# Changing an antibody Fv against a Lachnospiraceae GNAT acetyltransferase

The starting design was an antibody Fv that sat on a GNAT family acetyltransferase from Lachnospiraceae, mainly through its heavy chain. All structures and outcomes here were computed, and none has been tested by experiment.

Target: MNEIGEKETDEELLKGLISRINIADANEDVSFDVIWKDNHAAGFAFYSVDGGIKGVIPPGYGYIMEFYVEETWRRKGIGTDCVRRICERLKKVGCENIYLTSVPGSEEFWKNCGFTSTDLLDPDNGLHIWIRNI

Starting design: VH: QVQLQQSGAELMKPGASVKISCKATGYRILLYSFEWVKQRPGHGLEWIGEILPATGETHYNEKFKGKATFTADKSSNTAYMQLSSLTSEDSAVYYCARRLILLYLQQRYWGQGTSVTVSS VL: DIKMTQSPSSMYASLGERVTITCKASQDVGVYLNWFQQKPGKSPKTLIYRTSNLFDGVPSRFSGSGSGQDYSLTISSLEYEDMGIYYCLQDYKSPYTFGSGTKLEIK

A model of the two together, with the target as the first chain:
Amino acid sequence: MNEIGEKETDEELLKGLISRINIADANEDVSFDVIWKDNHAAGFAFYSVDGGIKGVIPPGYGYIMEFYVEETWRRKGIGTDCVRRICERLKKVGCENIYLTSVPGSEEFWKNCGFTSTDLLDPDNGLHIWIRNI
Amino acid sequence: QVQLQQSGAELMKPGASVKISCKATGYRILLYSFEWVKQRPGHGLEWIGEILPATGETHYNEKFKGKATFTADKSSNTAYMQLSSLTSEDSAVYYCARRLILLYLQQRYWGQGTSVTVSS
Amino acid sequence: DIKMTQSPSSMYASLGERVTITCKASQDVGVYLNWFQQKPGKSPKTLIYRTSNLFDGVPSRFSGSGSGQDYSLTISSLEYEDMGIYYCLQDYKSPYTFGSGTKLEIK
């Protein structure tokens, strides 16, 4: 899961954001970033240095767990720029590869960010794993 | 596939405590909570509460506060529930479930259940 | 606590029939409505999450729908393997609460 296509109520979204902040605060390998545009929170990114998936992804890959850009800001380069910055940060901490799973409808976005679909399947959701070398 | 392996059946005396384990196999630690559910014959399913191993945060159904205590071990991907001061009303099958906490992928995998019998 | 009222409590249906089971919440639970199947002696098995998303490996004859307070699980063409007890669960507000179950039998 890397891009959220469904809208949440403001209350439900806030509860989810607080949860992600708490996880990032408790775990040094986990990051939660707010995407700012014009003093407005335009989205967020939740990503980590990952422990891997046995038999599928070795430990030490970067993992983009959630990535959201508010609908009014989409397709204006904000998302692509944020992914580039995430990749740079993960490279600095030693990752050479990043993986994710794409929800239906987001595949073109991730391809444009340099990710390639693989034959590997995520055992939790059955979706194809996408990988980028960095 | 994700599998949850629960500890075996327990036969207990009134007033004792029991600790039930639930181990998730081989997958990402940070993306889920462990939930606990009680099922007595004829009483349906009752949600006891949950623990999020990533933070240690717990939420209890008020009905079970003081009865159930949750812990988790991130390194072994195992959650625990302790039931204290057992009575015959605690005799049930107890399920663990693992819920993904991602906003779009909030689905559950279930353990096989642990039968607890409190002799009276 | 949010009360989940499930209907019917039991039902008989024929092979190949369309079956609908309903679940009413005492307040709006949004997308946070899930469906499970339980066969005798087995643990619950997830069918539907977030109202309408089919769990991996669940046959496409199952579907979920609804919004607000009113939700349905539908089996488009009943098969023998579909016998069992069906439960809804709201996971919008703690404590999460189950419906009382619907026992489905083939006549």
């Amino acid at each position: 899961m890397n891009e959220i296509g469904e809208k949440e109520t403001d209350e439900e979204l806030l509860k989810g954001l607080i949860s992600r902040i708490n996880i990032a605060d408790a775990n040094e390998d986990v990051s939660f970033d707010v995407i700012w545009k014009d003093n407005h929170a335009a989205g967020f990114a939740f990503y980590s240095v990952d422990g891997g998936i046995k038999g599928v992804i070795p430990p030490g890959y970067g993992y983009i767990m959630e990535f959201y850009v508010e609908e009014t800001w989409r397709r204006k380069g904000i998302g692509t720029d944020c992914v580039r910055r995430i990749c740079e940060r993960l490279k600095k901490v030693g990752c050479e590869n990043i993986y994710l799973t794409s929800v239906p409808g987001s595949e073109e976005f991730w391809k444009n960010c340099g990710f390639t679909s693989t034959d590997l399947l995520d055992p939790d959701n059955g979706l194809h794993i996408w990988i980028r070398n960095i | 596939q994700v599998q949850l392996q629960q500890s075996g059946a327990e036969l207990m005396k009134p007033g004792a405590s029991v600790k039930i384990s639930c181990k998730a196999t081989g997958y990402r630690i940070l993306l889920y909570s462990f939930e606990w559910v009680k099922q007595r014959p004829g009483h349906g399913l009752e949600w006891i509460g949950e623990i999020l191993p990533a933070t240690g945060e717990t939420h209890y159904n008020e009905k079970f506060k003081g009865k159930a205590t949750f812990t988790a071990d991130k390194s072994s991907n195992t959650a625990y529930m302790q039931l204290s001061s057992l009575t015959s009303e605690d005799s049930a099958v107890y399920y663990c479930a693992r819920r993904l906490i991602l906003l779009y992928l909030q689905q559950r995998y279930w353990g096989q259940g642990t039968s607890v019998t409190v002799s009276s | 606590d949010i009360k989940m009222t499930q209907s019917p409590s039991s039902m008989y249906a024929s092979l190949g029939e369309r079956v609908t089971i309903t679940c009413k919440a005492s307040q709006d639970v949004g997308v946070y409505l899930n469906w499970f199947q339980q066969k005798p002696g087995k643990s619950p098995k997830t069918l539907i999450y977030r109202t309408s998303n089919l769990f991996d490996g669940v046959p496409s004859r199952f579907s979920g729908s609804g919004s607000g307070q009113d939700y349905s699980l539908t089996i488009s063409s009943l098969e023998y393997e579909d016998m069992g007890i069906y439960y809804c669960l709201q996971d919008y507000k703690s404590p999460y609460t189950f419906g009382s179950g619907t026992k489905l039998e083939i006549k």

Residues are numbered sequentially along each chain, rather than by an antibody scheme. Binder residues are called heavy or light.

In CDR-H1, heavy R28 formed salt bridges with target D122 and D124, while heavy L31 rested on target Y63 and M65. CDR-H2 lay along the helix carrying target N22 and I23. The backbone of CDR-H3 hydrogen bonded to target R20 and E66, and the light chain met the acidic target residues E6, E8 and E12.

Each variant was compared with the parent, meaning the best design up to that point.

## Heavy R28L

Heavy R28L, in CDR-H1, was predicted to be very harmful. The arginine had lain against target I53 and Y63, hydrogen bonded to Y63, and paired with D122 and D124. With leucine, the Fv could not be placed reliably on the target. Leucine offers neither charge nor side-chain hydrogen bonds, so the loss of those polar links is the likely cause. The starting design remained the parent.

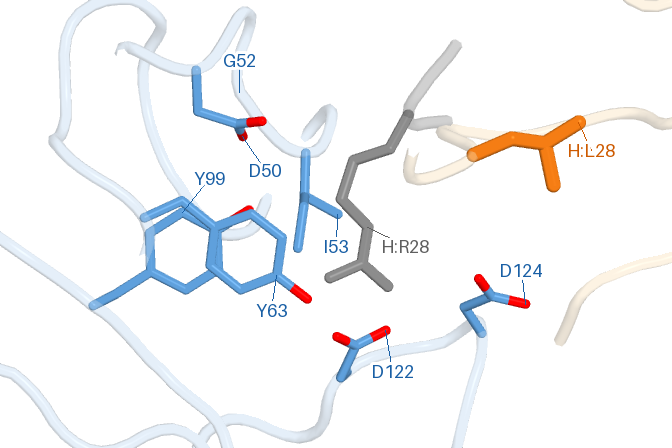
Heavy R28L near target Y63, D122 and D124, with the old side chain in gray, the new one in orange and target residues in blue. Each close-up shows one of several predicted models, with close polar atoms joined by dashes; the text goes by what most predictions agree on, which may be fewer bonds.

## Heavy L103W

In CDR-H3, heavy L103W was predicted to be helpful. The leucine's only clear contact had been a backbone hydrogen bond to target E66. Tryptophan kept that bond and settled among target I4, L13, G16, L17, R20 and F44. Its broad ring apparently filled a largely hydrophobic pocket that leucine had left open. Nearby, heavy L102 gained contact with target M65. This variant became the parent.

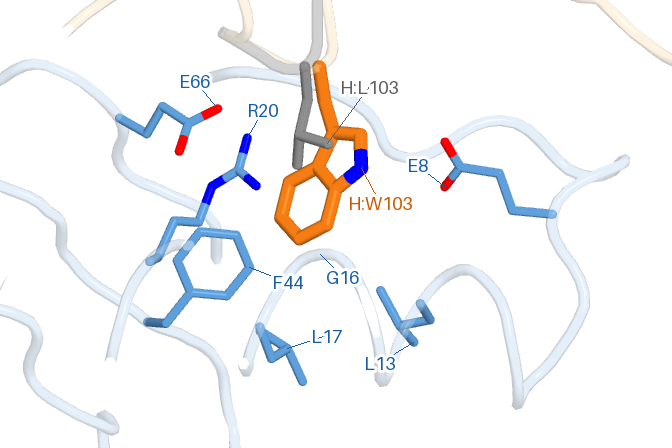
Heavy L103W with target L13, G16, L17, R20, F44 and E66.

## Heavy L31V/Y104E

The prediction for heavy L31V/Y104E, in CDR-H1 and CDR-H3, was that it would be helpful. Valine kept the contact with target M65 but no longer reached Y63. Heavy Y104 had leaned on target N2 and V103, whereas glutamate only grazed N2, E3 and I4. Heavy Q107 picked up target N125.

Both changed positions lost contact, so the contacts do not explain the gain, and neither change can be credited alone. Both were carried forward.

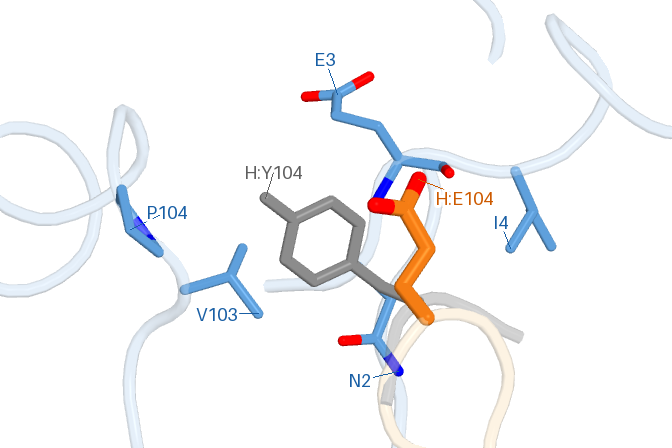
Heavy Y104E beside target N2, E3, I4 and V103.

## Heavy R28K with light R50A

Pairing heavy R28K with light R50A was predicted to be severely harmful. In the parent, heavy R28 hydrogen bonded to target Y63 and Y99 as well as bridging to D122 and D124. Light R50, in CDR-L2, formed a salt bridge with target E8. The variant had no dependable binding arrangement.

Lysine keeps the charge but lacks arginine's flat guanidinium group, which can engage several partners at once. That may have mattered, though alanine also removed the light-chain salt bridge. The parent was retained.

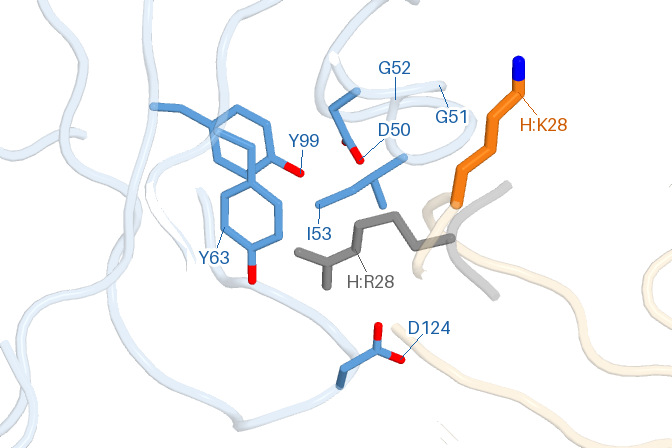
Heavy R28K near target Y63, Y99 and D124, with the variant laid onto the parent's pose.

## Heavy Y32V/I101W

Heavy Y32V/I101W came out as harmful in the prediction. Heavy Y32, in CDR-H1, had both touched and hydrogen bonded to target D124, while valine made no consistent contact. In CDR-H3, tryptophan preserved the backbone bond to target R20 and added contact with S19, R20 and I23. Heavy R28 lost touch with target D50 and I53.

Plausibly the new packing did not repay the weaker hold around target D124, although the tryptophan may itself have been a burden. Neither change was kept.

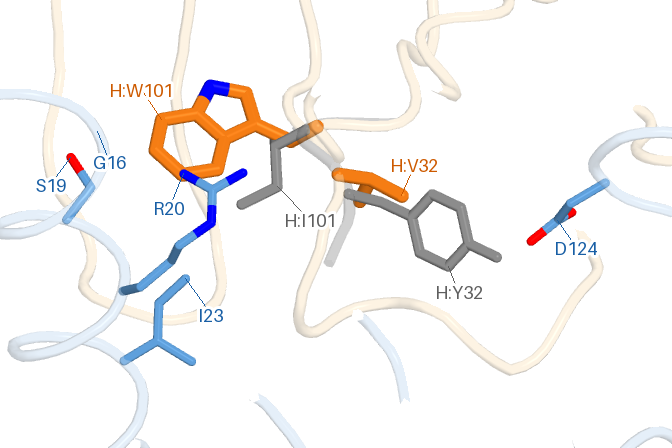
Heavy Y32V/I101W with target S19, R20, I23 and D124.

## Heavy T55S

Heavy T55S, which removes a methyl group in CDR-H2, was predicted to be helpful. Serine lay against target N22 and I23 just as threonine had. The differences appeared elsewhere: heavy E57 gained a hydrogen bond to target S19 and heavy Y27 reached D124, while heavy V2 left P123 and D124.

The smaller side chain may have let the loop sit more comfortably along the helix, showing how a change can act through its neighbours. Serine joined the parent.

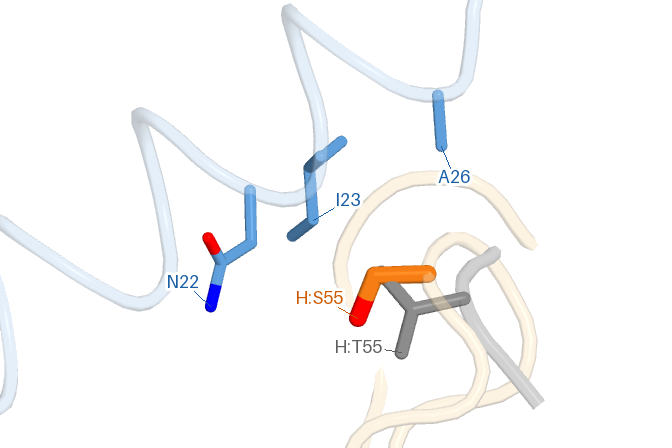
Heavy T55S beside target N22, I23 and A26.

## Heavy Y27N/V31L/Y109W with light Y32E

Taken together, heavy Y27N/V31L/Y109W and light Y32E were predicted to be helpful. In CDR-H1, heavy Y27 had hydrogen bonded to target D122 and touched P123 and D124, while asparagine merely brushed G51 and G52. Restoring heavy L31 added target Y63 to the contacts with F46 and M65. In CDR-H3, heavy W109 rested against target D124 in place of the tyrosine's hydrogen bond to its backbone.

In CDR-L1, light Y32 had hydrogen bonded to target E8, and glutamate put a negative charge beside that acid, which is normally unfavourable. Elsewhere, a salt bridge to target D124 passed from heavy R98 to heavy R28, heavy L30 gained target N27, and heavy L105 gained target L127.

Fuller hydrophobic packing may have outweighed the losses, but a helpful set can conceal a costly member. The whole set passed into the parent.

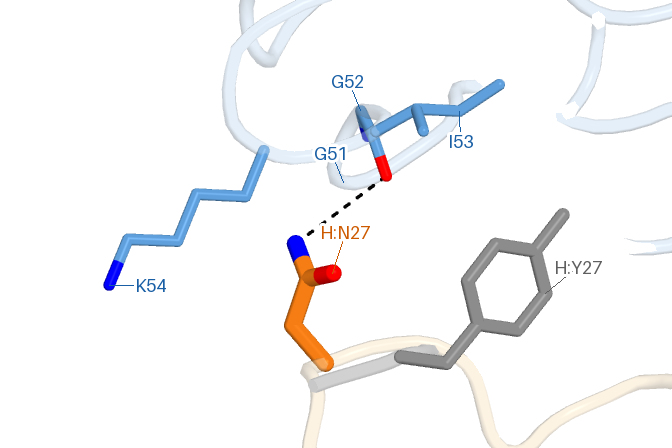
Heavy Y27N near target G51, G52 and I53, with the old binder laid onto the new pose.

## Heavy W103I/E104Q

The neighbouring CDR-H3 changes heavy W103I/E104Q were predicted to be harmful. Isoleucine still touched target I4 and F44 and kept the backbone bond to E66. It gave up target L13, G16, L17 and R20, along with a hydrogen bond that the tryptophan made to E8. Glutamine bonded to the backbone of target E3, which glutamate had simply touched, and heavy Y32 lost its packing against target D124.

The partly emptied pocket is the likeliest explanation, given the earlier gain from tryptophan alone. The parent stood.

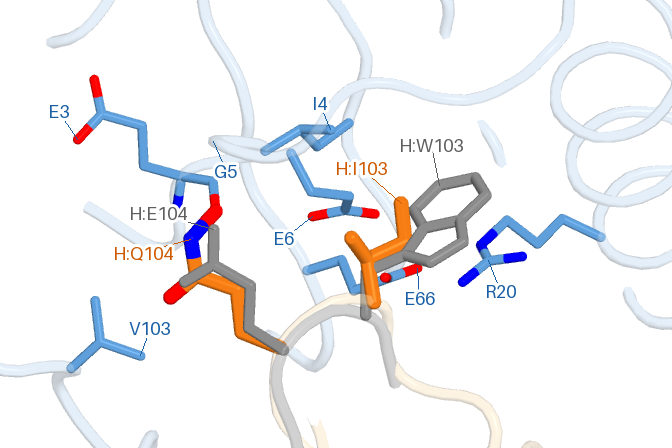
Heavy W103I/E104Q with target E3, I4, R20 and E66.

## Heavy L31V/I101L

For heavy L31V/I101L, the predicted effect was very harmful. Valine held on to target F46 and M65 but lost Y63, and heavy L30 came away from target N27. Heavy L101 made the same backbone bond to target R20 as isoleucine had.

These modest differences do not account for so large a drop. Heavy V31 had also been part of an earlier helpful pair, so its effect may depend on its surroundings, or heavy I101L may have contributed. Both changes were dropped.

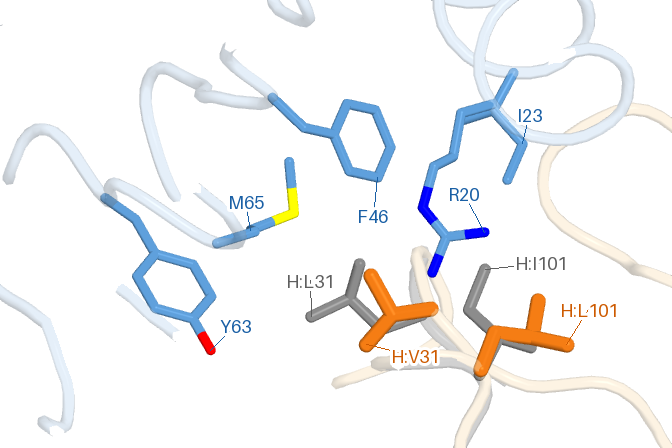
Heavy L31V/I101L with target R20, F46, Y63 and M65.

## Light Y96E

Light Y96E, in CDR-L3, was predicted to be harmful. The tyrosine had only skimmed target E12 and K15, and glutamate made no lasting contact. So small a loss explains little. An extra acid near target E12 may have been unwelcome, or the ring may have supported the neighbouring binder loops. The parent kept its tyrosine.

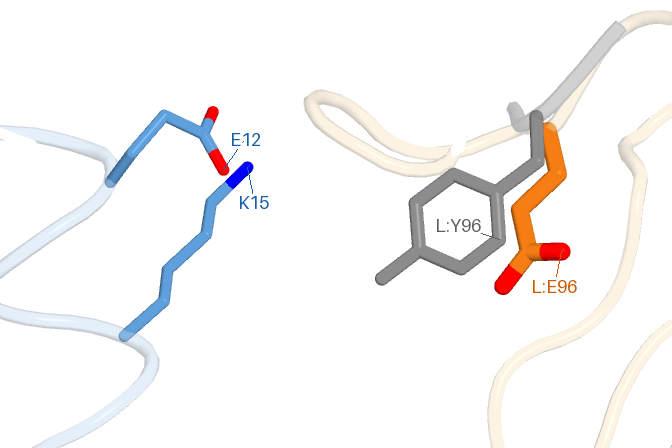
Light Y96E near target E12 and K15.

## Heavy A54L/W103V

A harmful effect was predicted for heavy A54L/W103V. In CDR-H2, leucine reproduced alanine's contact with target I23 and its backbone bond to N27. Heavy V103 retained only the backbone bond to target E66, losing all the pocket contacts. The Fv also moved on the target, with heavy L30 leaving target N27 and V30 and heavy L31 leaving Y63.

The vacated pocket probably mattered, though extra bulk against the helix could also have displaced the Fv. The variant was set aside.

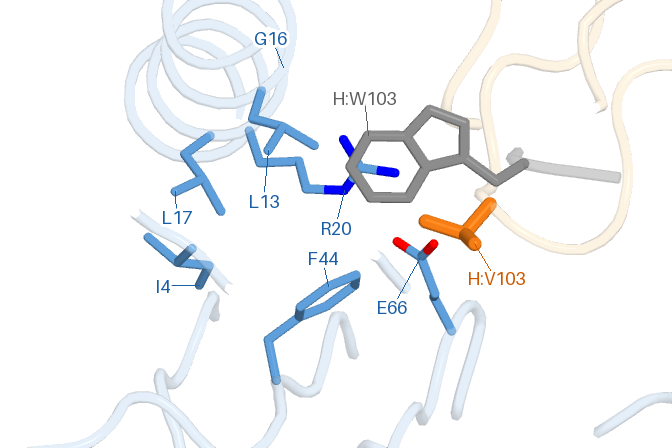
Heavy W103V with target I4, L13, L17, R20, F44 and E66.

## Heavy L105F

On its own, heavy L105F in CDR-H3 was predicted to be harmful. Leucine had touched target L127, and phenylalanine kept that contact while adding V103 and N125. The added contacts do not explain the decline. Perhaps the rigid ring fitted this loop surface awkwardly, since touching more residues need not mean fitting them better. Leucine stayed.

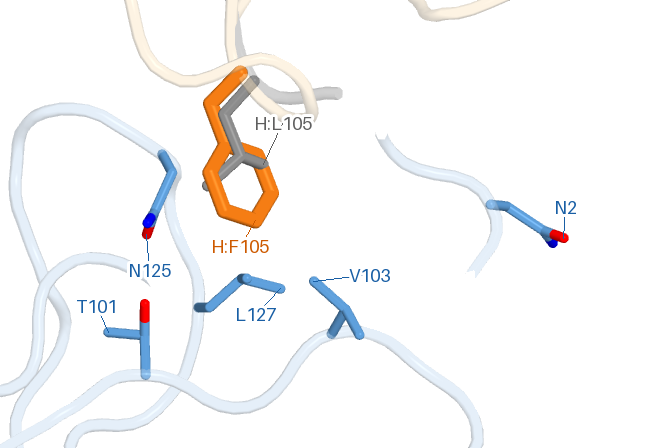
Heavy L105F among target V103, N125 and L127.

## Heavy S55T/E57Q/W103L/W109Y

Heavy S55T/E57Q/W103L/W109Y was predicted to be strongly harmful. In the parent, heavy S55 lay on target N22 and I23, heavy E57 hydrogen bonded to S19 and N22, heavy W103 filled the pocket, and heavy W109 covered D124. The prediction found no trustworthy placement for the variant.

The set undid two individually helpful changes, at heavy positions 55 and 103. Weakening several parts of the interface at once probably caused the drop, but the blame cannot be apportioned. The parent was unchanged.

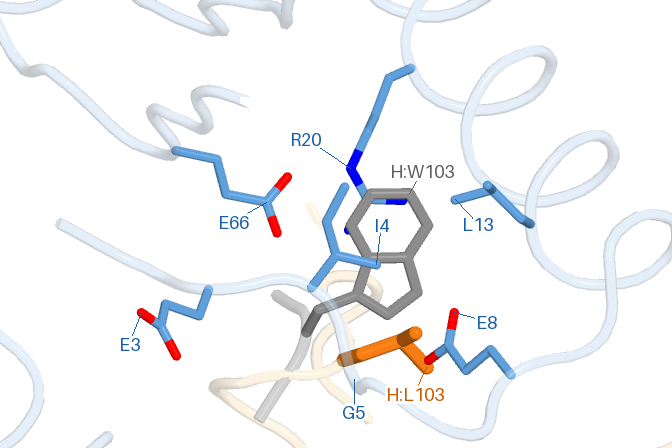
Heavy W103L near target I4, L13, R20 and E66, with the variant laid onto the parent's pose.

## Heavy N27Y/W103L

Returning to two starting residues with heavy N27Y/W103L was predicted to be very harmful. Tyrosine reached target P123, where asparagine had only been at the edge of G51 and G52, and heavy R28 gained a hydrogen bond to target Y99. Heavy L103 kept target I4 and the backbone bond to E66, but lost the rest of the pocket and the bond to E8.

The gains in CDR-H1 apparently could not replace the tryptophan, although heavy N27Y was never tested alone. Neither change was adopted.

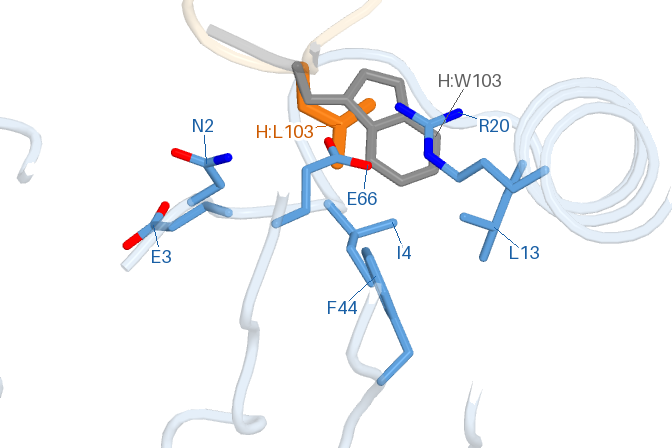
Heavy W103L with target I4, L13, R20, F44 and E66.

## Heavy L31V/A54V

Heavy L31V/A54V was predicted to be highly harmful. Heavy V31 again lost target Y63 while keeping F46 and M65. Heavy V54 still touched target I23 but lacked alanine's backbone bond to N27, and heavy L30 also lost target N27. New contacts included heavy L100 with target D124 and heavy L102 with F46.

Valine branches close to the backbone, which may have disturbed CDR-H2 beside target N27, though the two changes cannot be separated. The parent was kept.

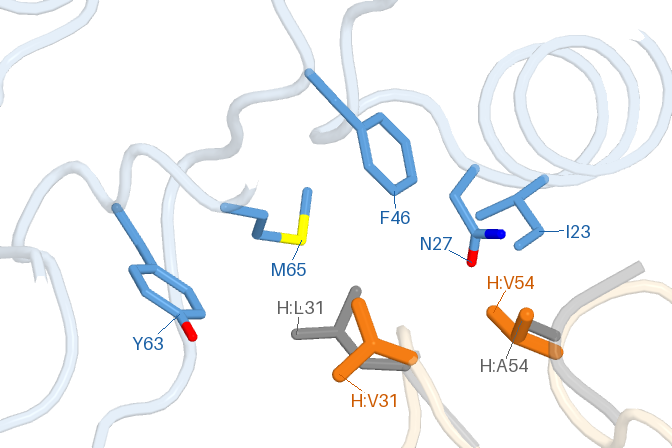
Heavy L31V/A54V with target I23, N27, F46, Y63 and M65.

## The final design

The best design overall carried heavy Y27N/T55S/L103W/Y104E/Y109W and light Y32E, with heavy L31 back as it began. It was predicted to be far better than the start, and its interface was modelled with confidence.

Final design: VH: QVQLQQSGAELMKPGASVKISCKATGNRILLYSFEWVKQRPGHGLEWIGEILPASGETHYNEKFKGKATFTADKSSNTAYMQLSSLTSEDSAVYYCARRLILWELQQRWWGQGTSVTVSS VL: DIKMTQSPSSMYASLGERVTITCKASQDVGVELNWFQQKPGKSPKTLIYRTSNLFDGVPSRFSGSGSGQDYSLTISSLEYEDMGIYYCLQDYKSPYTFGSGTKLEIK

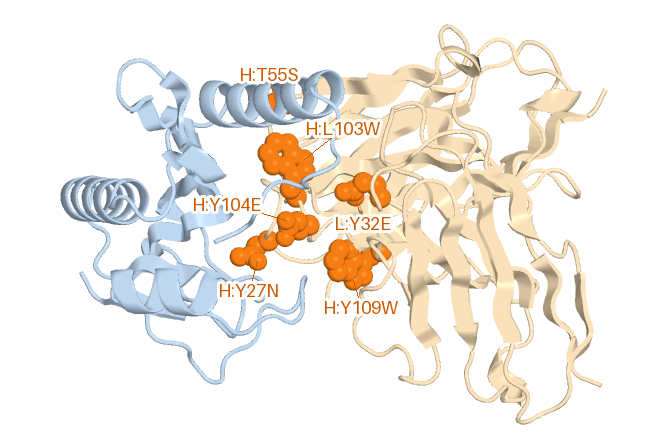
The whole final complex, with the target in pale blue, the binder in pale orange and side chains that differ from the start as orange spheres.

## What this target wants from a binder

The predictions favoured two anchors. One was arginine at heavy 28, pairing with target D122 and D124 and hydrogen bonding to Y63. The other was tryptophan at heavy 103, filling the pocket of target I4, L13, G16, L17, R20 and F44. Every variant that replaced this arginine or tryptophan fared worse.

Along the target helix, the predictions favoured serine at heavy 55, with alanine at heavy 54 and glutamate at heavy 57 supplying hydrogen bonds to target N27, S19 and N22. Heavy L31 on target F46, Y63 and M65, and heavy Y32 on target D124, also supported the modelled interface. Apart from the serine, these preferences rested on combined changes and were less certain, as was the value of heavy N27, E104 and W109 and light E32.

The predictions argued against smaller aliphatic residues in the pocket, phenylalanine at heavy 105 and glutamate at light 96. More tentatively, they disfavoured enlarging heavy A54 or replacing heavy I101. Added bulk was clearly favoured only where the target offered a pocket to receive it.